How can a small protein grip a surface where acidic side chains lie among aromatic and aliphatic ones, beside strands whose backbone can form hydrogen bonds? Covering nonpolar groups is generally favorable, but polar groups that lose their water need new partners. This is the problem posed by our target, a DUF1488 family protein from Pseudomonadota.

Target sequence: MDNYQLVTSPLCRFVTTGGRTVRLEIYRGPDTDWTLEAVDEFNNSTVWDDLFATDQAALDEALRTIRDEGIDSLIGPPSGVHNGSAA

Starting minibinder, 69 residues: SLEIDIYIYPDGRVYIYIDADPDADVDDLKKIAKIFLLEELKKYPKKYYTIYYFVNGVAYPRNFVLKPR

A model of the two together, with the target as the first chain:
């Protein structure tokens, strides 16, 4: 298998608003555009299905989503327990 | 050595099987798998998907969703 090296953006950050926090993860493969992912406080992930030409564009889209759709649009259920789940 | 197999079902479930060296960073493996998944999903409808990971035979209970733009 080819050596696969992830590139992580320095623009990764936490965003807190309305009592909710998400962690923005912005990363790419060695010859891909940037992936945008948001991880909530319950460890649920949201990944955008579009890639971004720059890490700044990914950050801008995350911030636009939070502003226009609300941070709650990125918050999943409180727990994903695999043995008799509660959510 | 790294092998990733992705199975996509009509109801929106996605199963990702990763076989990797035992000392590989699992968080990195999941990110790599997501990069490959995004390329594969170009052939599929834009909708929410729920992703399940199996790394070296170990199930990871975290779900994630793919956000269509």
């Amino acid at each position: 298998m080819d050596n696969y090296q992830l590139v992580t953006s320095p623009l990764c950050r936490f965003v807190t608003t309305g009592g909710r926090t998400v962690r923005l993860e912005i990363y790419r493969g060695p010859d891909t555009d940037w992936t945008l992912e948001a991880v909530d406080e319950f460890n649920n992930s949201t990944v955008w299905d579009d890639l971004f030409a720059t890490d700044q564009a990914a950050l801008d889209e995350a911030l636009r989503t939070i502003r226009d759709e609300g941070i709650d649009s990125l918050i999943g259920p409180p727990s994903g327990v695999h043995n008799g789940s509660a959510a | 050595s790294l092998e990733i197999d992705i199975y996509i079902y009509p109801d929106g479930r996605v199963y990702i099987y990763i076989d990797a060296d035992p000392d590989a960073d699992v968080d990195d493996l999941k990110k790599i798998a997501k990069i490959f998944l995004l390329e594969e999903l170009k052939k599929y409808p834009k909708k929410y998907y729920t992703i399940y990971y199996f790394v070296n035979g170990v199930a990871y209970p975290r779900n994630f969703v793919l956000k269509p733009r």

All structures and binding outcomes described here come from computation, not measurement. Each variant is built on and compared with the reference, meaning the best design so far.

## Variant 1: I35H and L66P

Q: Binder I35, in the helix, rests on target Y27 and R28, while binder L66, in the fourth strand, touches target V47 and D49. What do I35H and L66P do together?

A: Predicted affinity decreases sharply, and the binder cannot be placed reliably. Proline may disrupt the strand, and histidine may be too polar for its site, but their effects cannot be separated.

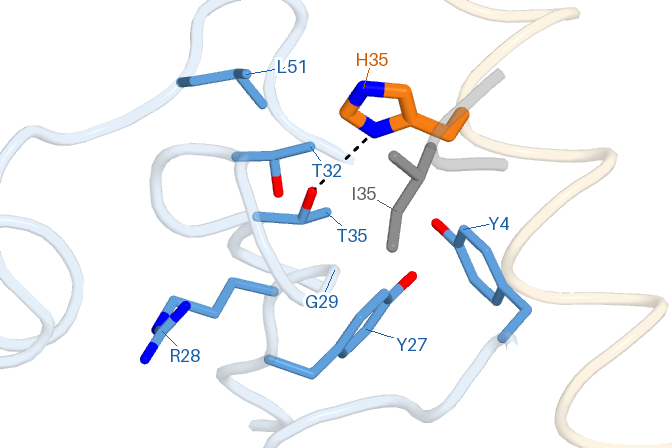
I35H is shown near Y27 and R28, with the old side chain gray, the new one orange and target residues blue. Each close-up shows one of several predicted models, with close polar atoms joined by dashes; only those that persist from model to model count as bonds in the text.

## Variant 2: R62H

Q: In the fourth strand, binder R62 lies against target N43 and hydrogen-bonds to its backbone. How does R62H fare?

A: It ranks about the same, so the reference stays. Histidine makes no lasting target contact, which suggests that the arginine's contacts contribute little.

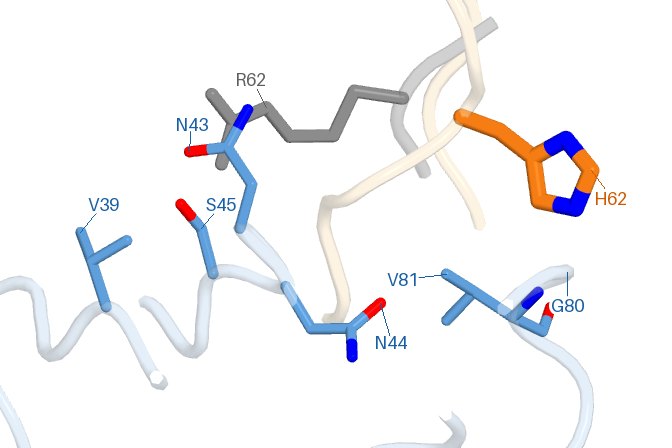
R62H is shown near target N43, N44 and S45.

## Variant 3: R62L

Q: What if R62L puts a nonpolar side chain in place of that same arginine beside target N43?

A: Predicted affinity is essentially unchanged, and the mutation is not kept. Leucine touches target H82 instead. This position appears to tolerate quite different chemistries.

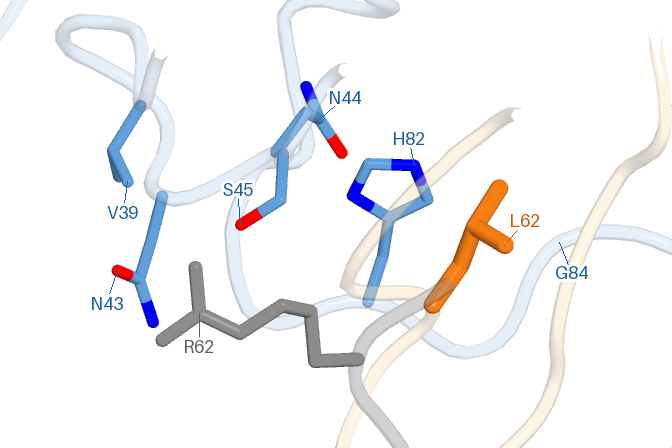
R62L is shown near target N43 and H82.

## Variant 4: K31I and R69L

Q: Binder K31, in the helix, lies across target L6 and Y27 and forms a salt bridge with E25. The binder's terminal R69 touches target D50 and makes a backbone hydrogen bond to D49. What follows from K31I with R69L?

A: This is a much poorer predicted binder. Isoleucine still touches target L6 and Y27 but loses the salt bridge, while leucine keeps the arginine's contacts and adds target F52 and E61. The lost charge pair is a plausible cause, although neither mutation is tested alone.

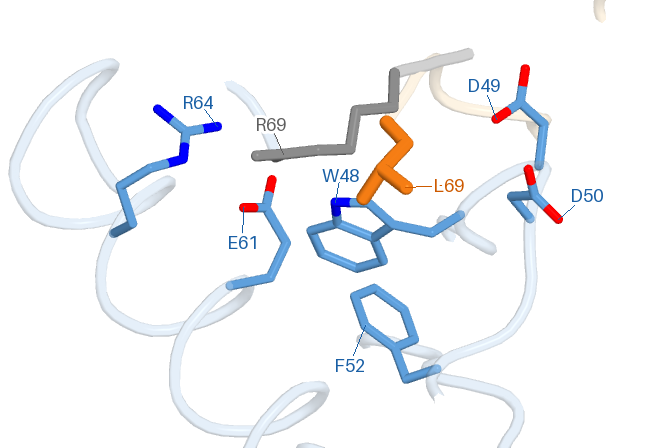
R69L is shown near target D49, D50, F52 and E61.

## Variant 5: I35M

Q: Binder I35 sits against target Y27 and R28. What is the effect of the longer, unbranched side chain of I35M?

A: The predicted effect is negative, even though methionine keeps both contacts and also reaches target Y4, L6 and G29. The contacts do not explain this, though a flexible chain may cost more to hold still.

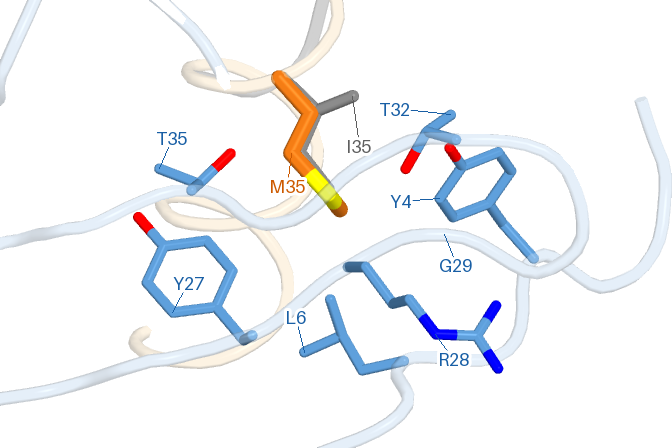
I35M is shown near target Y4, L6, Y27, R28 and G29.

## Variant 6: P68Y

Q: Binder P68, in the loop after the fourth strand, only grazes target D49. How does P68Y compare?

A: Predicted affinity increases, and this variant becomes the reference. Tyrosine settles against target D49, the binder shifts, and binder F36 gains contact with target M1. The broad ring, a backbone freed from proline, or both may be responsible.

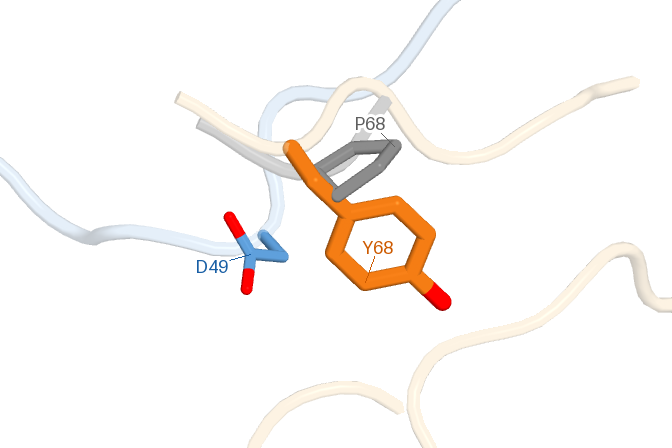
P68Y is shown beside target D49.

## Variant 7: F64M

Q: In the new reference, binder F64 in the fourth strand touches target S45. What does F64M do?

A: The predicted effect is neutral, so phenylalanine stays. The binder shifts and methionine meets target V47, perhaps trading one contact for another of similar worth.

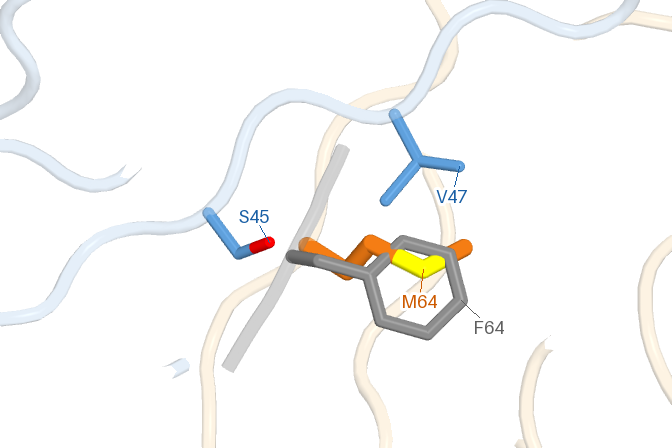
F64M is shown near target S45 and V47.

## Variant 8: E3K and V65T

Q: Binder E3 has no persistent target contact, while binder V65 pairs its backbone with that of target S45. Where does E3K with V65T rank?

A: It ranks roughly level with the reference and is set aside. Lysine finds no steady partner, and threonine makes backbone hydrogen bonds with target S45 and V47. Such bonds need no particular side chain, which may explain the tolerance.

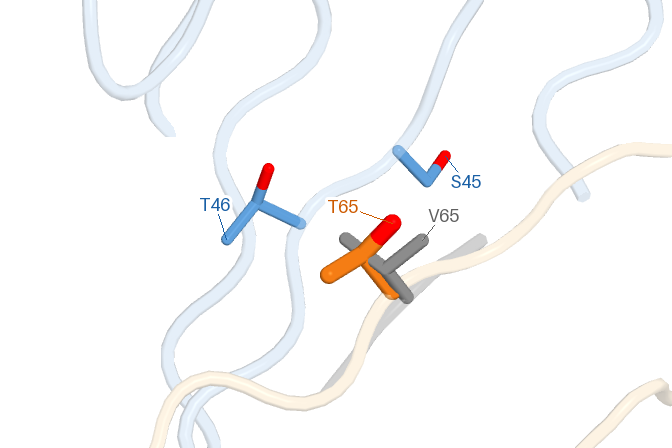
V65T is shown near target S45 and T46.

## Variant 9: V65Y

Q: What happens when V65Y places a ring on the binder residue that pairs with target S45?

A: Predicted affinity hardly moves, and valine stays. Tyrosine touches target N44 and pairs with the backbones of S45 and V47, while binder I32 loses target L6. Valine, threonine and tyrosine all suit strands, which may be what counts here.

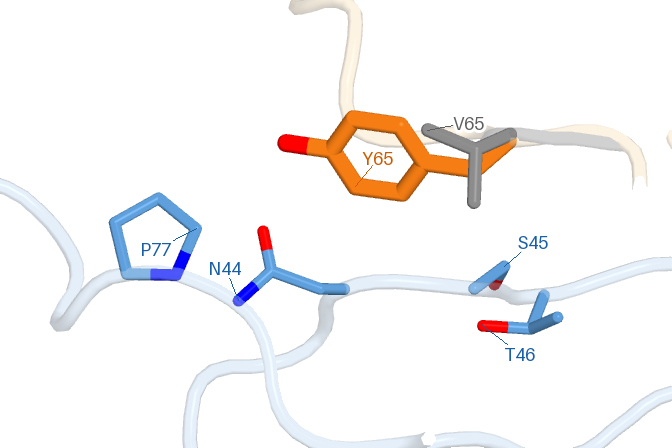
V65Y is shown near target N44, S45 and T46.

## Variant 10: V65T and Y68S

Q: Binder V65 bonds to the backbone of target S45, and binder Y68 leans on target D49. What comes of V65T with Y68S?

A: The pair is predicted to destabilize the complex. Threonine again pairs with target S45 and V47, and serine hydrogen-bonds to D49. Since V65T is tolerated in variant 8, suspicion falls on losing the tyrosine ring, which a small polar group may not replace.

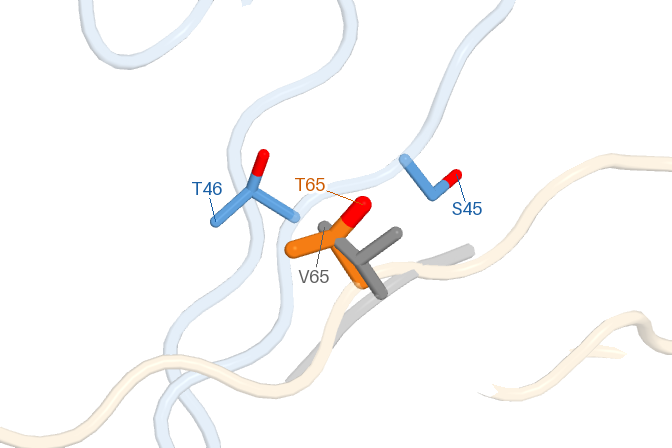
V65T is shown beside target S45 and T46.

## Variant 11: I32F

Q: Binder I32, in the helix, nestles against target Y4 and L6. How does the aromatic mutation I32F fare?

A: It ranks far worse. Phenylalanine touches target Y4, Q5 and L6, but the binder moves, and its L2, K34 and F36 lose their packing against target M1, E37 and Y4, respectively. The ring is probably too bulky for the original fit.

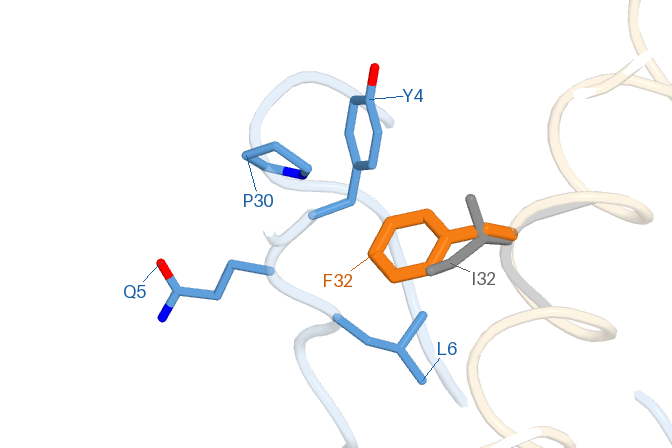
I32F is shown near target Y4, Q5 and L6.

## Variant 12: L2I and K34Y

Q: Binder L2 touches target M1 and pairs with its backbone, while binder K34, in the helix, forms a salt bridge with target E37. What do L2I and K34Y do?

A: Predicted affinity decreases. Isoleucine preserves the contacts with target M1, and tyrosine lies against E37 and V47 in a shifted complex. Losing the salt bridge is a reasonable explanation, though L2I may contribute.

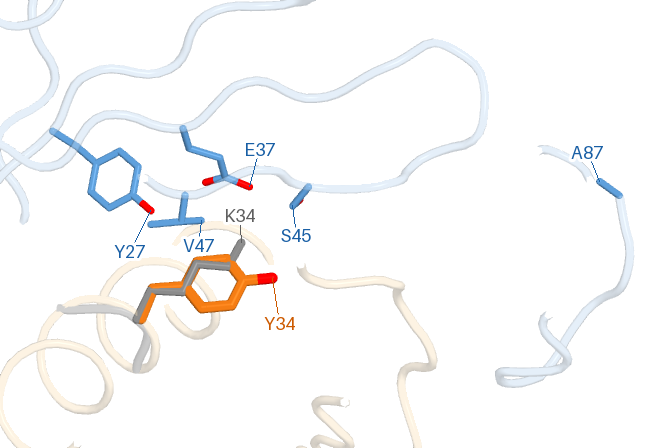
K34Y is shown near target E37 and V47.

## Variant 13: N63D and K67D

Q: In the fourth strand, binder N63 brushes target N43 and S45, and binder K67 pairs with the backbone of target V47. What is the effect of N63D with K67D?

A: The result is a poorer predicted binder. Binder D63 hydrogen-bonds to target N43, but binder D67 loses the backbone pairing and scarcely reaches target V47. Aspartate is a weak strand former and adds negative charge near an acidic target, so either mutation could be costly.

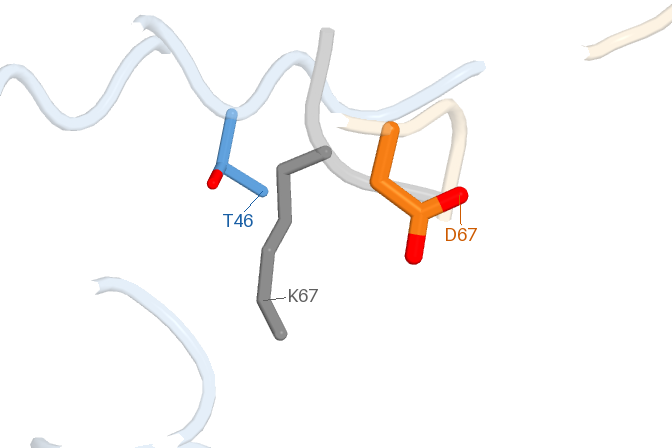
K67D is shown near target T46, with the old binder superimposed on the new pose.

## Variant 14: S1Y and K30Y

Q: Binder S1 makes a backbone hydrogen bond to target D2, and binder K30, in the helix, has no regular target partner. How does S1Y with K30Y compare?

A: This variant ranks worse. The binder shifts, its Y1 only skims target D2, and its Y30 makes no lasting contact. The lost hydrogen bond or the reduced positive charge could be the reason.

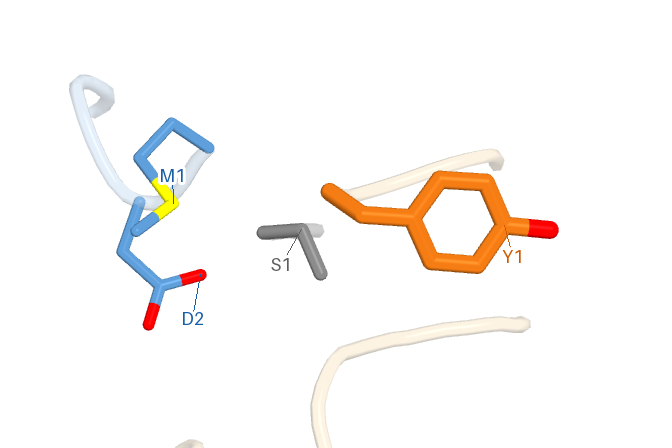
S1Y is shown near target M1 and D2.

## Variant 15: I32R and K67R

Q: Binder I32 contacts target Y4 and L6, and binder K67 bonds to the backbone of target V47. What happens with I32R and K67R?

A: The predicted effect is negative. Binder R32 and R67 form salt bridges with target D2 and E69, respectively, yet binder L2 and F36 no longer pack against target M1. As with I32F, a larger residue at position 32 may disturb nearby packing, though K67R could share the blame.

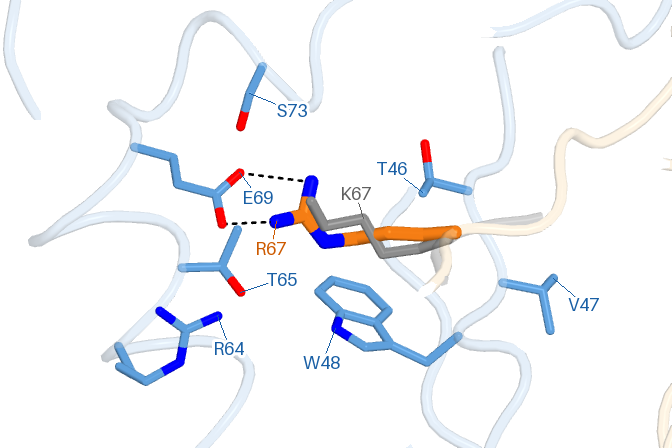
K67R is shown near target T46, V47, W48 and E69.

## Variant 16: K31Y

Q: Binder K31 touches target L6 and Y27 and pairs its charge with E25. What does K31Y do alone?

A: It is predicted to destabilize the complex greatly, and no trustworthy arrangement emerges. Lysine probably suits this site because its slender chain can lie on nonpolar groups while its charged tip reaches the glutamate. Tyrosine cannot do both.

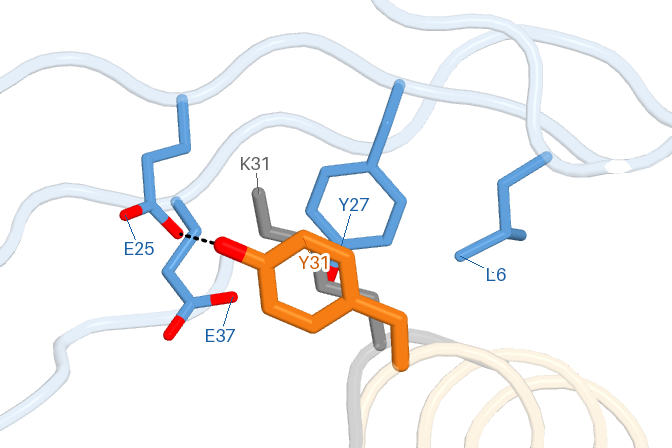
K31Y is shown near target L6, E25 and Y27.

## Variant 17: K31E and F36Y

Q: Binder K31 bridges to target E25, and binder F36, further along the helix, rests on target M1 and Y4. What follows from K31E with F36Y?

A: Predicted affinity decreases steeply, leaving the binder's placement uncertain. Repulsion between the new glutamate and target E25 would fit the other results at position 31, but the effect of F36Y is unknown.

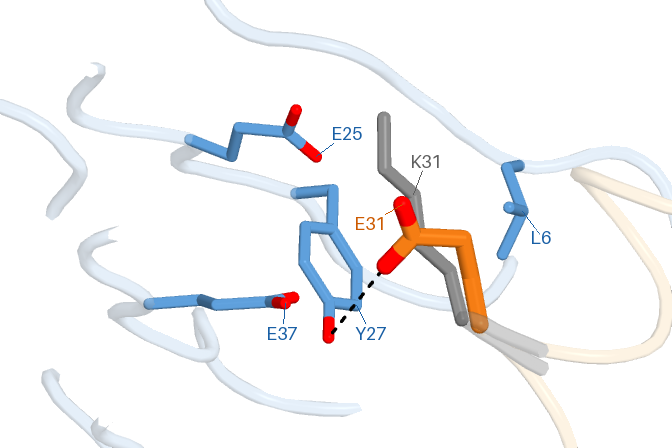
K31E is shown near target L6, E25, Y27 and E37.

## Variant 18: P61V and F64M

Q: In the fourth strand, binder P61 makes no sustained target contact, and binder F64 touches target S45. How does P61V with F64M fare?

A: It is a better predicted binder and becomes the reference. Valine just brushes target S85, and methionine meets V47. The binder shifts: its K31 packs against target E25, its N63 hydrogen-bonds to target N44 and its R69 reaches target F52, while its K46 loses a salt bridge to target D49. F64M alone is neutral, so P61V seems to matter, by itself or in combination, perhaps by allowing a more regular strand.

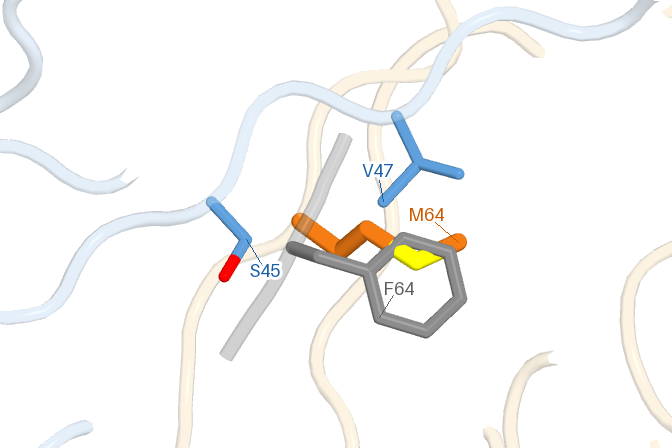
F64M is shown beside target S45 and V47.

## What the target wants

The best design is variant 18, which carries P61V, F64M and P68Y. It ranks far better than the start, and its interface is modelled with confidence.

Final sequence: SLEIDIYIYPDGRVYIYIDADPDADVDDLKKIAKIFLLEELKKYPKKYYTIYYFVNGVAYVRNMVLKYR

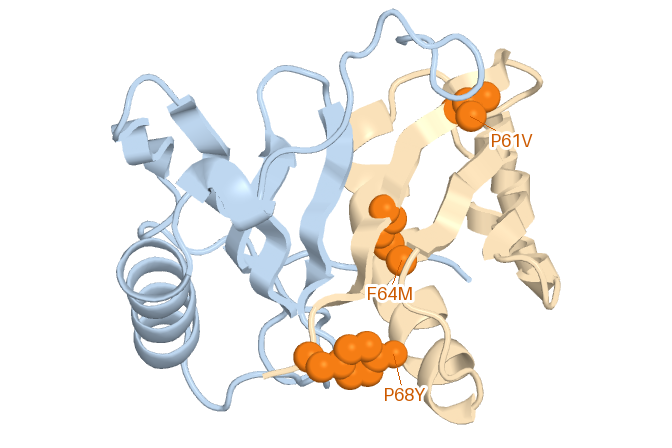
The whole final complex is shown with the target pale blue, the binder pale orange and the side chains from P61V, F64M and P68Y as orange spheres.

The predictions favor a helix that combines fitted nonpolar side chains with well-placed positive charges. Binder K31 and K34 pair with target E25 and E37, and the evidence is strongest for K31. Isoleucine is preferred at binder positions 32 and 35, against target Y4, L6, Y27 and R28, with binder F36 covering target M1 and Y4.

They also favor a strand in which binder positions 63, 65 and 67 pair with the backbones of target S45, V47 and D49. Valine at binder position 61 together with methionine at 64 suits this strand, as does a tyrosine just beyond it at 68, against target D49. Binder positions 62 and 65 accept varied side chains.

The predictions argue against replacing the interface lysines, enlarging the helix isoleucines, or putting proline or aspartate into the pairing strand, although some of this evidence comes from paired mutations. Extra contacts alone do not reliably raise predicted affinity, especially when they displace existing packing.